User: The target is a carbonic anhydrase from Chloroflexota, possibly one domain of it, and the binder is a 64-residue minibinder.
Target sequence: MSKQQLPVIHCDALVVHCMDYRLQKFIQPWITVRFGYDNFDIISLAGAVHDYEMILKYVQMAVQIHNIGTVCLINHEDCRSYGKEGTYKRHKHDLQDAQNKIKALFPHLKVETFFLHLDGTFEPIS
Starting binder sequence: NPDAAARIRDEQRALFIRAARQILKGMSDKKQQKLVRAAIKALEANDIRKAFRLLRKYADSLRQ

Predicted complex (target, then binder):
Amino acid sequence: MSKQQLPVIHCDALVVHCMDYRLQKFIQPWITVRFGYDNFDIISLAGAVHDYEMILKYVQMAVQIHNIGTVCLINHEDCRSYGKEGTYKRHKHDLQDAQNKIKALFPHLKVETFFLHLDGTFEPIS
Amino acid sequence: NPDAAARIRDEQRALFIRAARQILKGMSDKKQQKLVRAAIKALEANDIRKAFRLLRKYADSLRQ
Repeated sequence: MSKQQLPVIHCDALVVHCMDYRLQKFIQPWITVRFGYDNFDIISLAGAVHDYEMILKYVQMAVQIHNIGTVCLINHEDCRSYGKEGTYKRHKHDLQDAQNKIKALFPHLKVETFFLHLDGTFEPIS
Repeated sequence: NPDAAARIRDEQRALFIRAARQILKGMSDKKQQKLVRAAIKALEANDIRKAFRLLRKYADSLRQ
């Protein structure tokens, strides 16, 4: 059998964001500028890091399949998945908690965290 | 409807300019800043092909 000529499939990032229709016009240009066309996976789901178990599943998959180096986690203002508990403090906590847990499991990953405001401002969380 | 299509394209261009400006604000690398600034200028001039060529070059610079 001749040498397999399958290329390594790769993109730099996985972006995790909420499905909220009001925000997609801000999210799509921002991630395209930040990571480049054809260079990121996307997971859009209700509440983003609110469903940590789901996002972890896809982080594992993106590492395994596409050898990503960065995970970009984006929660947003007025998230219906969070409801009344979706305060800025709670979003910041959940983003930091997800970042810490993912870094512990995948020490090689850069984990970026942002809080997206309804006006389209991406606030870095540290 | 051609008027609606033109309005959508103008809105998308404005959103890309806004996104690029936000990313520029957080940057420290001078070479990357230069690329993003040039892409913004191209978007403002409605030179879409040049703008996305420059944004591709910026994105490629992140692959280190």
Both the structures and the verdicts on binding come from computed models of the complex and how their interfaces score, not from measurement. The first step combines I23S and R56L. In the baseline, Ile23 on helix 1 lies against target Trp30, Val33 and Arg34, and Arg56 on helix 3 lies against target Tyr37. Is the interaction with the target likely to be reinforced by this pair?

Reply: No, likely undermined, and by a wide margin in the predictions. The baseline stays as it is. The model no longer settles on a placement for the binder, so there are no new contacts to read. Ser is much smaller than Ile and probably offers the target less surface, but the two mutations came together and the blame can't be divided.

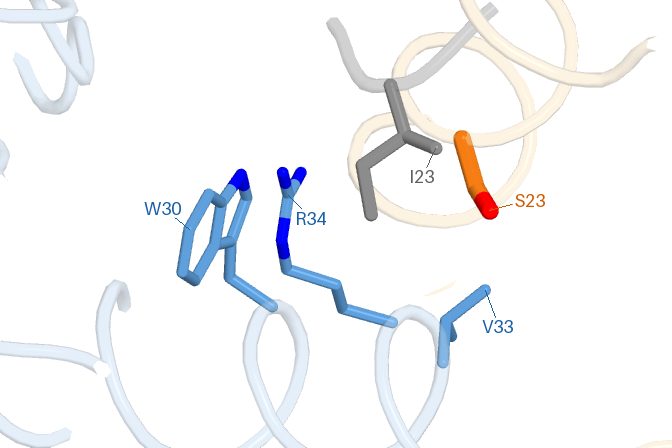
I23S near target Trp30, Val33 and Arg34, with the old side chain in gray, the new one in orange and the target's residues in blue. Here and below, any dashes link polar atoms that lie close in one sampled model; the text follows the consensus of the predictions, so the two can differ.

User: Next, L15R, R18G and R56Q. Leu15 on helix 1 touches target Lys25 and Phe26. Arg18, a turn further on, hydrogen-bonds to the backbone of target Asp119 and rests on Gly120. Arg56 still meets target Tyr37. Rate the set: helps, hurts, or neutral?

Reply: Hurts, with a large predicted loss, so the baseline is unchanged. Again the model finds no dependable position for the binder. One plausible contributor is charge: Arg15 would bring a positive side chain to a spot beside target Lys25, which is also positive. The step can't separate that from the other two changes.

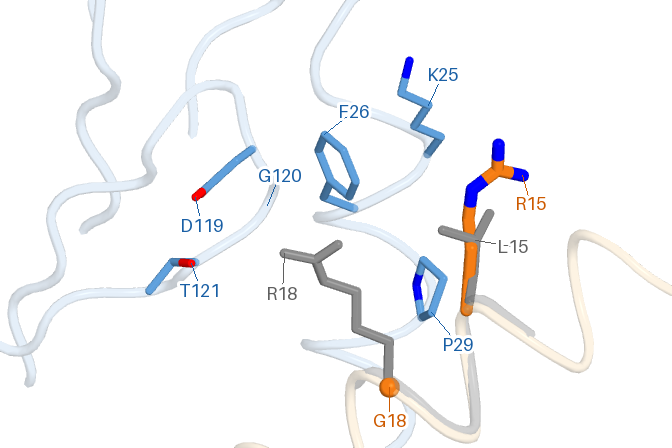
L15R and R18G near target Lys25, Phe26, Asp119 and Gly120.

User: Now three helix 1 mutations, A19L, A20I and I23M. Ala19 sits against target Pro29 and Trp30, Ala20 only grazes Val33, and Ile23 covers Trp30, Val33 and Arg34. Compare this variant with the baseline: which binds the target more tightly?

Reply: The baseline does, by a large predicted margin, and it is kept. The variant gets no trustworthy pose. Ala19 is already in contact with the target, so a bulkier Leu there may crowd the interface, though Ile20 and Met23 could share the fault.

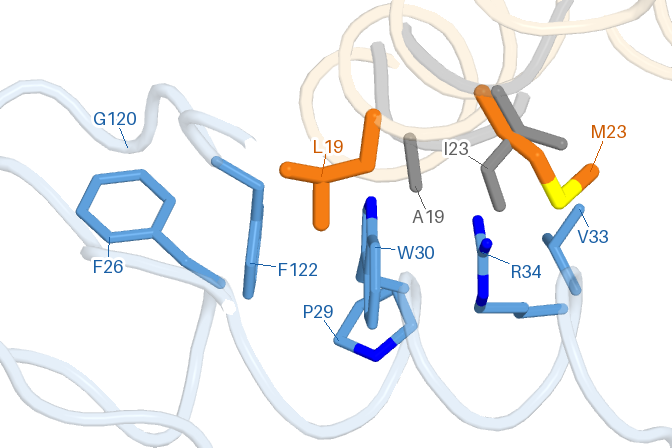
A19L and I23M laid onto the earlier design's pose, near target Pro29, Trp30, Val33 and Arg34.

User: A single mutation this time, F52L. Phe52 is on helix 3 and makes only slight contact with target Tyr37. I need a binder at least as good as the baseline. Does F52L clear that bar?

Reply: Yes, and it is predicted to surpass it. F52L is carried forward into the new baseline. Since it was made alone, the gain belongs to it, but the contacts don't really explain it. Leu52 has no lasting contact with the target. Elsewhere, the backbone of Gln64 gains a hydrogen bond to target Asp12, while Arg63 loses its hydrogen bond to target Asn39.

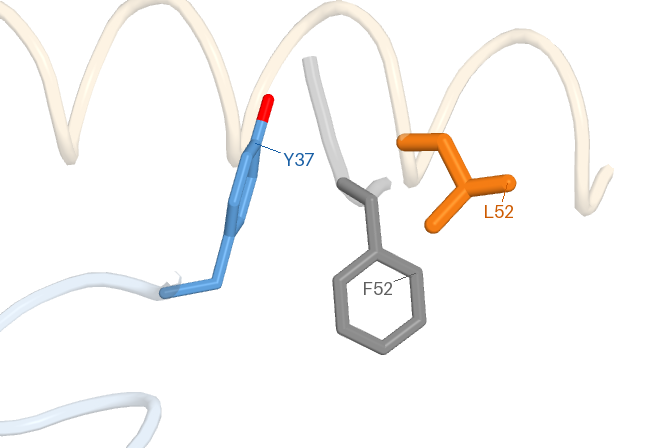
F52L near target Tyr37.

User: On top of that, R9S, R18F and I23E. Arg9 is in a loop with no steady target contact. Arg18 has its hydrogen bond to the backbone of target Asp119 and its contact with Gly120, and Ile23 has Trp30, Val33 and Arg34. Is the interaction with the target likely to be reinforced?

Reply: Yes, likely reinforced, according to the predictions, and all three mutations join the baseline. Phe18 gives up the hydrogen bond but keeps target Gly120. Glu23 leaves Trp30, stays on Val33 and forms a salt bridge with target Arg34. On helix 3, Arg56 now hydrogen-bonds to the backbone of target Tyr37 and touches Asn39. Pairing a negative side chain with Arg34 is a likely benefit, but the step doesn't isolate it.

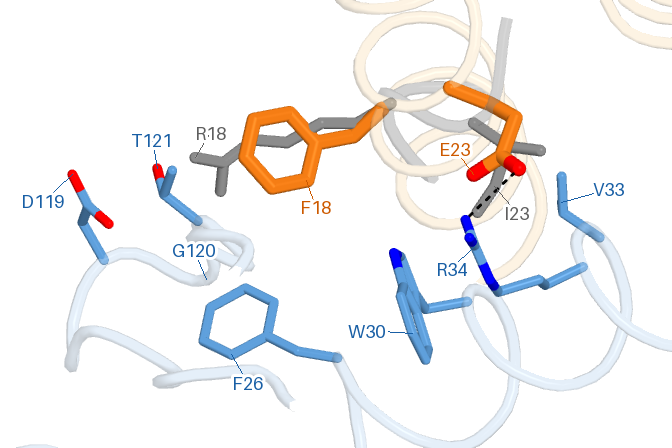
R18F and I23E near target Val33, Arg34, Asp119 and Gly120.

User: Next, Q22W, L52M and A59D. Gln22 on helix 1 hydrogen-bonds to the backbone of target Gly120 and Phe122. On helix 3, Leu52 grazes target Thr32 and Ala59 rests on Phe35. Helps, hurts, or neutral?

Reply: Hurts, and the predicted drop is large. The baseline stands. No reliable pose emerges, so the new side chains can't be assigned contacts. Trp is far bulkier than Gln and poorer at hydrogen bonding, so it probably can't replace what Gln22 does, though the other two mutations may also contribute.

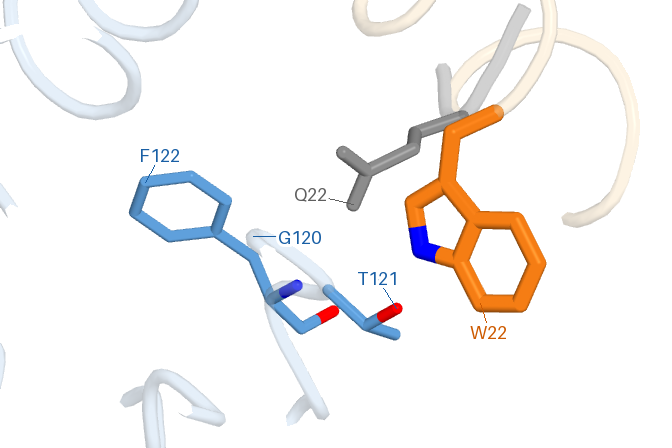
Q22W laid onto the earlier design's pose, near target Gly120, Thr121 and Phe122.

User: Another single mutation, R56I. Arg56 is the helix 3 residue that hydrogen-bonds to the backbone of target Tyr37 and touches Asn39. Which is predicted to bind more tightly, the R56I variant or the baseline?

Reply: The baseline does, by a clear predicted margin, so Arg56 stays. Ile56 rests on target Tyr37 but loses both the hydrogen bond and the contact with Asn39. The likely reason is that Ile has no polar group to make that bond. No other mutation clouds this result.

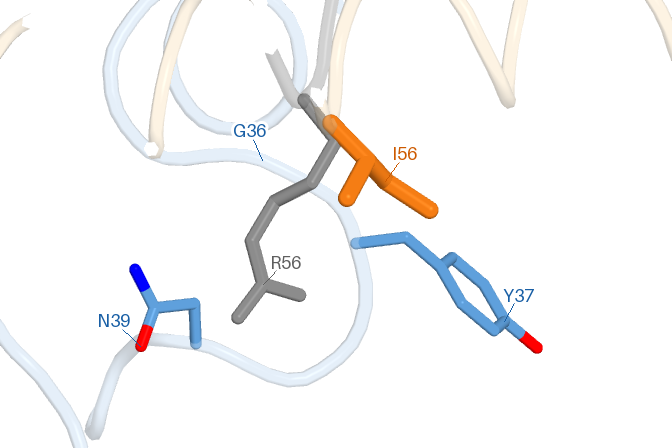
R56I near target Gly36, Tyr37 and Asn39.

User: Now three on helix 3: L55W, A59Y and R63N. Leu55 lies on target Val33, Ala59 on Phe35, and Arg63 forms a salt bridge with Asp12. The bar is the baseline or better. Does this variant clear it?

Reply: No, it falls well short in the predictions, and the baseline is kept. Trp55 still meets target Val33. Tyr59 gains a hydrogen bond to Asp12 and touches Phe35 and Gly36. Asn63, however, only skims Asp12, and Arg56 loses its contacts with Tyr37 and Asn39. Asn is uncharged and can't replace Arg63's salt bridge, which may be part of the cost.

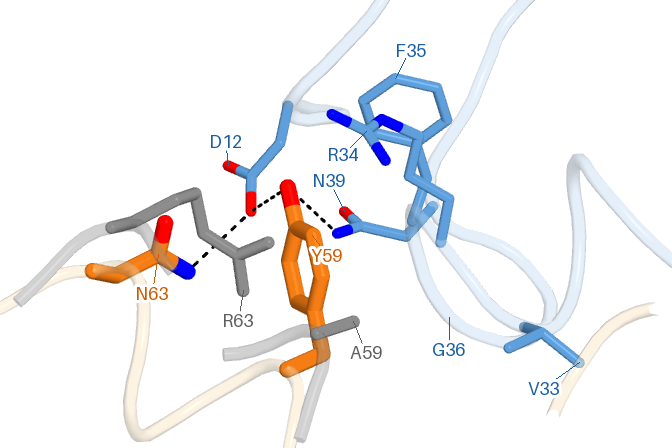
A59Y and R63N near target Asp12, Phe35 and Gly36.

User: The next step is A20P, E23I and R56E. Ala20 grazes target Val33, Glu23 touches Val33 and pairs with Arg34, and Arg56 holds the backbone of Tyr37 and touches Asn39. Is the interaction likely to be reinforced?

Reply: No, likely undermined, with a large predicted loss. Nothing is carried forward. The model can't place this variant with any assurance. Pro tends to disrupt a helix when put in its middle, so A20P may be harmful in itself, but E23I also removes the partner for target Arg34, and R56E reverses a charge.

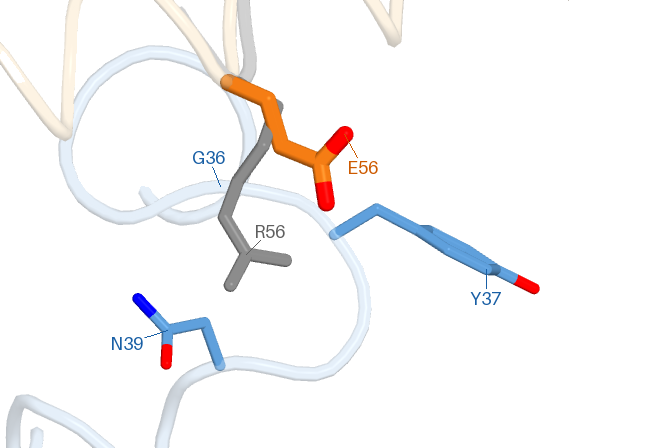
R56E laid onto the earlier design's pose, near target Gly36, Tyr37 and Asn39.

User: Then F16Y, Q22T and L52F, the last restoring the original Phe. Phe16 on helix 1 lies on target Pro29 and Thr32, Gln22 bonds to the backbone of Gly120 and Phe122, and Leu52 brushes Thr32. How do you rate it: helps, hurts, or neutral?

Reply: Hurts, by a large predicted margin, and the baseline holds. Tyr16 keeps target Pro29 and Thr32, and Phe52 even gains firmer contact with Thr32 and Tyr37. Thr22, though, has no steady target contact. Its side chain is shorter than Gln's and probably doesn't reach, which would fit the loss without proving it the only cause.

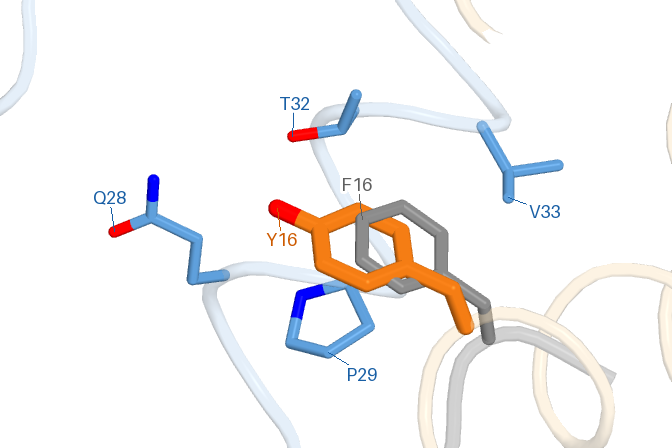
F16Y near target Pro29 and Thr32.

User: Here is a bulky set: A19F, A59W and L62Y. Ala19 touches target Pro29 and Trp30, Ala59 touches Phe35, and Leu62 on helix 3 touches Arg34. Does the variant or the baseline bind the target more tightly?

Reply: The baseline does, and the predicted gap is large, so it remains. Phe19 reaches target Phe26, Pro29, Trp30, Val33 and Phe122, and Trp59 adds Gly36 to Phe35. But Tyr62 has no steady contact, Phe18 leaves Gly120, and Gln22 loses its hydrogen bond to the Gly120 backbone. The added bulk may have displaced useful neighbors, so more contact at one position needn't mean a better interface.

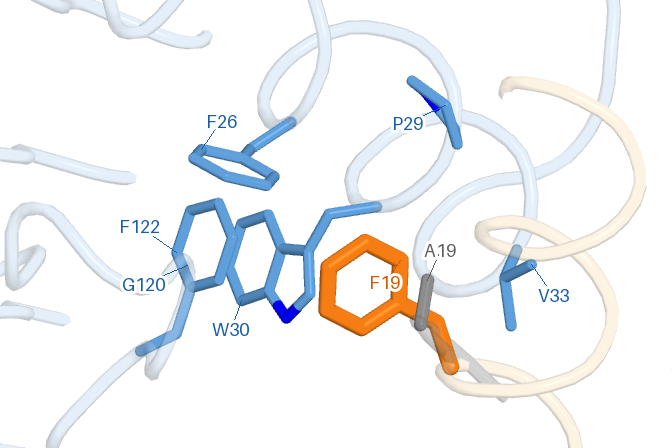
A19F near target Phe26, Pro29, Trp30, Val33 and Phe122.

User: Now L15G with F16L. Leu15 touches target Lys25 and Phe26, and Phe16 touches Pro29 and Thr32. Does this pair at least match the baseline?

Reply: Yes, and it is predicted to surpass it. Both mutations are carried forward. Gly15 merely brushes target Pro29, while Leu16 keeps Pro29 and Thr32. Around them, Ala19 gains Val33, Gln22 gains Thr121, and Glu23 adds contact with Arg34 alongside its salt bridge. The smaller side chains may let their neighbors fit better, but the pair can't be split.

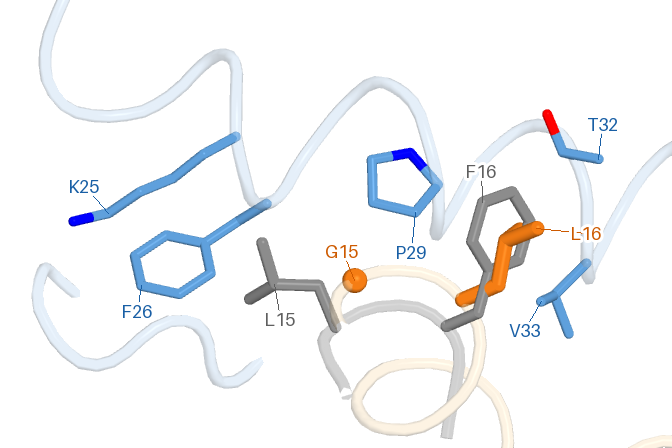
L15G and F16L near target Lys25, Phe26, Pro29 and Thr32.

User: Next, A4P and E23R. Ala4 is in a loop without steady target contact, and Glu23 touches target Val33 and Arg34 and forms the salt bridge. Is the interaction likely to be reinforced by this pair?

Reply: No, likely undermined; the predicted loss is plain, and the baseline stays. Pro4 picks up contact with target Tyr37. Arg23 still touches Val33 but now sets a positive charge near positive Arg34, and Arg63 loses its hydrogen bond to the Arg34 backbone. Like charges repel, so E23R is a likely culprit, though A4P came with it.

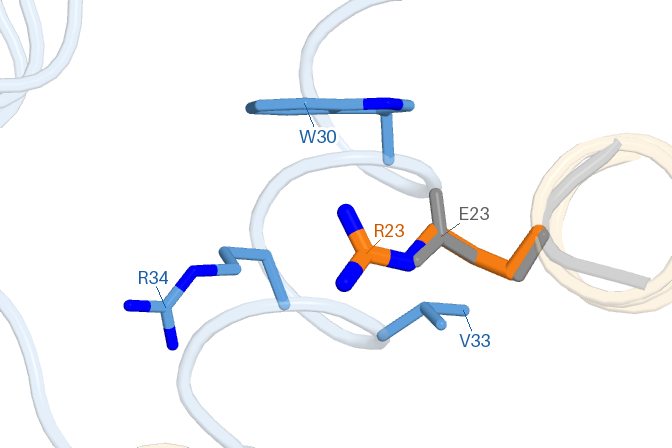
E23R near target Trp30, Val33 and Arg34.

User: The next set is S9T, F18L and N46Y. Ser9 and Asn46 are loop residues with no steady target contact, while Phe18 lies on target Phe26 and Gly120. Helps, hurts, or neutral?

Reply: Hurts, clearly, in the predictions, so the baseline is unchanged. Thr9 and Tyr46 still have no steady contact, and Leu18 loses the ones Phe18 had. Ala19 and Glu23 also leave target Val33, and Gln22 leaves Thr121. Leu lacks an aromatic ring to set against Phe26, a probable but not isolated reason.

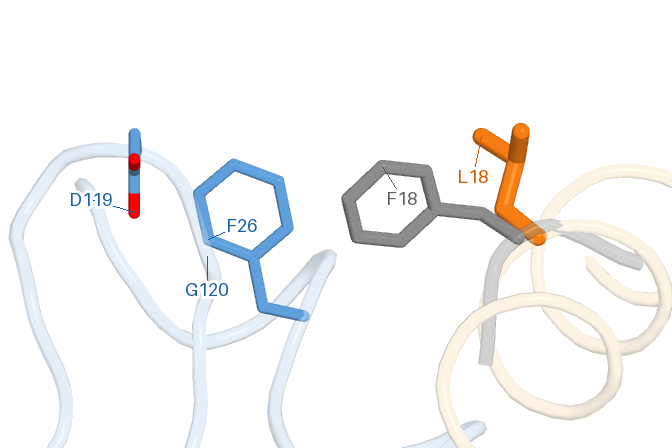
F18L near target Phe26, Asp119 and Gly120.

User: What about Q22S, L62N and R63Q? Gln22 bonds to the backbone of target Gly120 and Phe122 and touches Thr121. Leu62 rests on Arg34. Arg63 hydrogen-bonds to the Arg34 backbone and touches Phe35. Which binds more tightly, this variant or the baseline?

Reply: The baseline does, by a large predicted margin, and it is retained. Gln63 finds a hydrogen bond to target Thr70 and contact with Asp12, but Asn62 just grazes Lys110 and Ser22 has no steady contact. Phe18 also comes away from Phe26 and Gly120. Ser is probably too short to do Gln22's job, though all three mutations may matter.

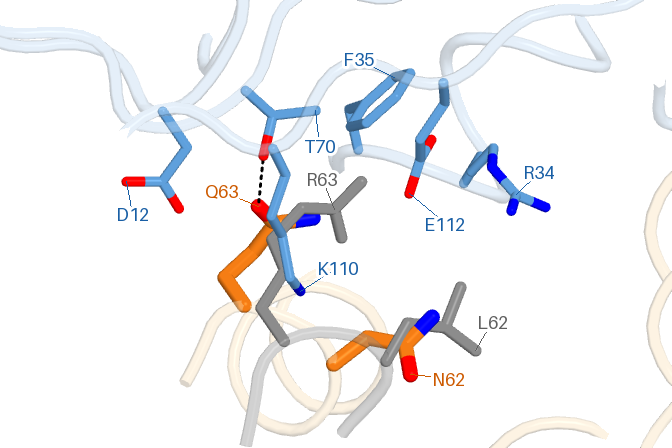
L62N and R63Q near target Asp12, Arg34, Phe35, Thr70 and Lys110.

User: Then A19L and E23L on helix 1. Ala19 touches target Pro29, Trp30 and Val33, and Glu23 touches Val33 and Arg34, with its salt bridge to Arg34. Is this variant at least as good as the baseline?

Reply: No, it is predicted to fall far short, and the baseline stays. The modelled binder has no settled position, so new contacts can't be described. Leu23 has no charge to pair with target Arg34, a likely part of the loss, while the extra bulk of Leu19 may add to it.

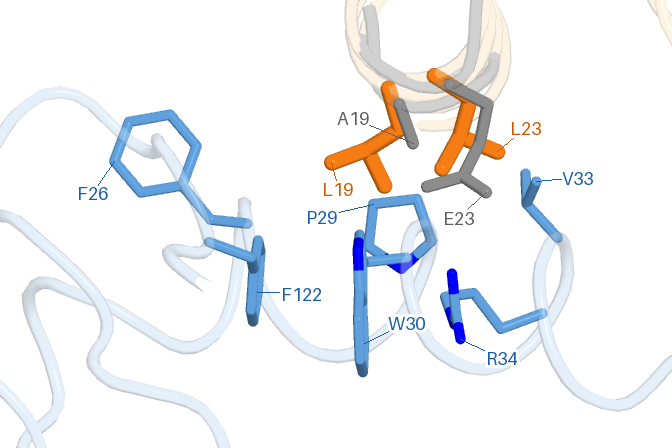
A19L and E23L laid onto the earlier design's pose, near target Pro29, Trp30, Val33 and Arg34.

User: Now L16Q and Q22M. Leu16 lies on target Pro29 and Thr32, and Gln22 has its two backbone hydrogen bonds and Thr121. Is the interaction likely to be reinforced?

Reply: No, likely undermined, with a large predicted loss, and neither mutation is kept. Gln16 holds target Pro29 and Thr32 and adds a hydrogen bond to the Pro29 backbone. Met22 barely meets Thr121, and Ala19 loses Trp30 and Val33. Met's side chain is a poor substitute for Gln's in hydrogen bonding, which may outweigh the gain at 16.

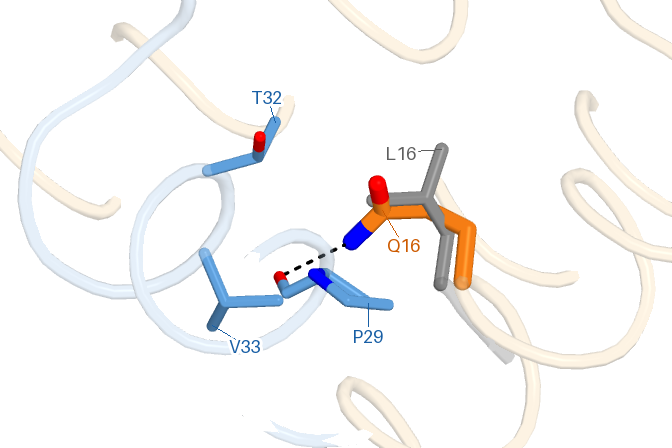
L16Q near target Pro29, Thr32 and Val33.

User: Which design is the overall best, then?

Reply: The baseline as it now stands: the starting binder plus R9S, L15G, F16L, R18F, I23E and F52L. It is predicted to be far better than the start.
Final binder sequence: NPDAAARISDEQRAGLIFAARQELKGMSDKKQQKLVRAAIKALEANDIRKALRLLRKYADSLRQ

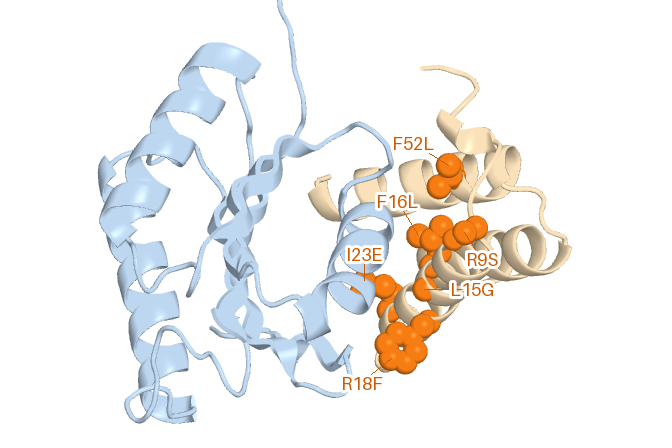
The whole final complex, with the target in pale blue, the binder in pale orange and the side chains that differ from the start as orange spheres.

User: So what does this target want from a binder?

Reply: The predictions favor a helix 1 that combines small, polar and charged side chains. Position 22 wants Gln, which hydrogen-bonds to the backbone of target Gly120 and Phe122; Trp, Thr, Ser and Met all came with large losses, though always in company. Position 23 faces target Arg34 and favors Glu. Ile, Ser, Met, Leu and Arg all appear in lower-ranked designs, again never tested alone. Position 19 is best left as Ala, since sets containing Leu or Phe there did badly.

Position 18 appears to favor Phe, against target Phe26 and Gly120, over Arg, Gly or Leu. Position 16 does well with Leu on Pro29 and Thr32, and Gly15 accompanied that gain. Avoid a positive charge at 15, near Lys25, or at 23, near Arg34.

On helix 3, the two clean lessons are that Leu beats Phe at 52, for reasons the contacts leave unclear, and that Arg beats Ile at 56, near Tyr37 and Asn39. Leu55 and Tyr58 rest on Val33. Keeping Ala59 on Phe35, Leu62 on Arg34 and Arg63 by Phe35 and the Arg34 backbone also looks prudent, since sets that changed them fell far behind. One blemish remains: the binder's Asp60 sits near target Asp12, and like charges there are unlikely to help. No step tested a replacement.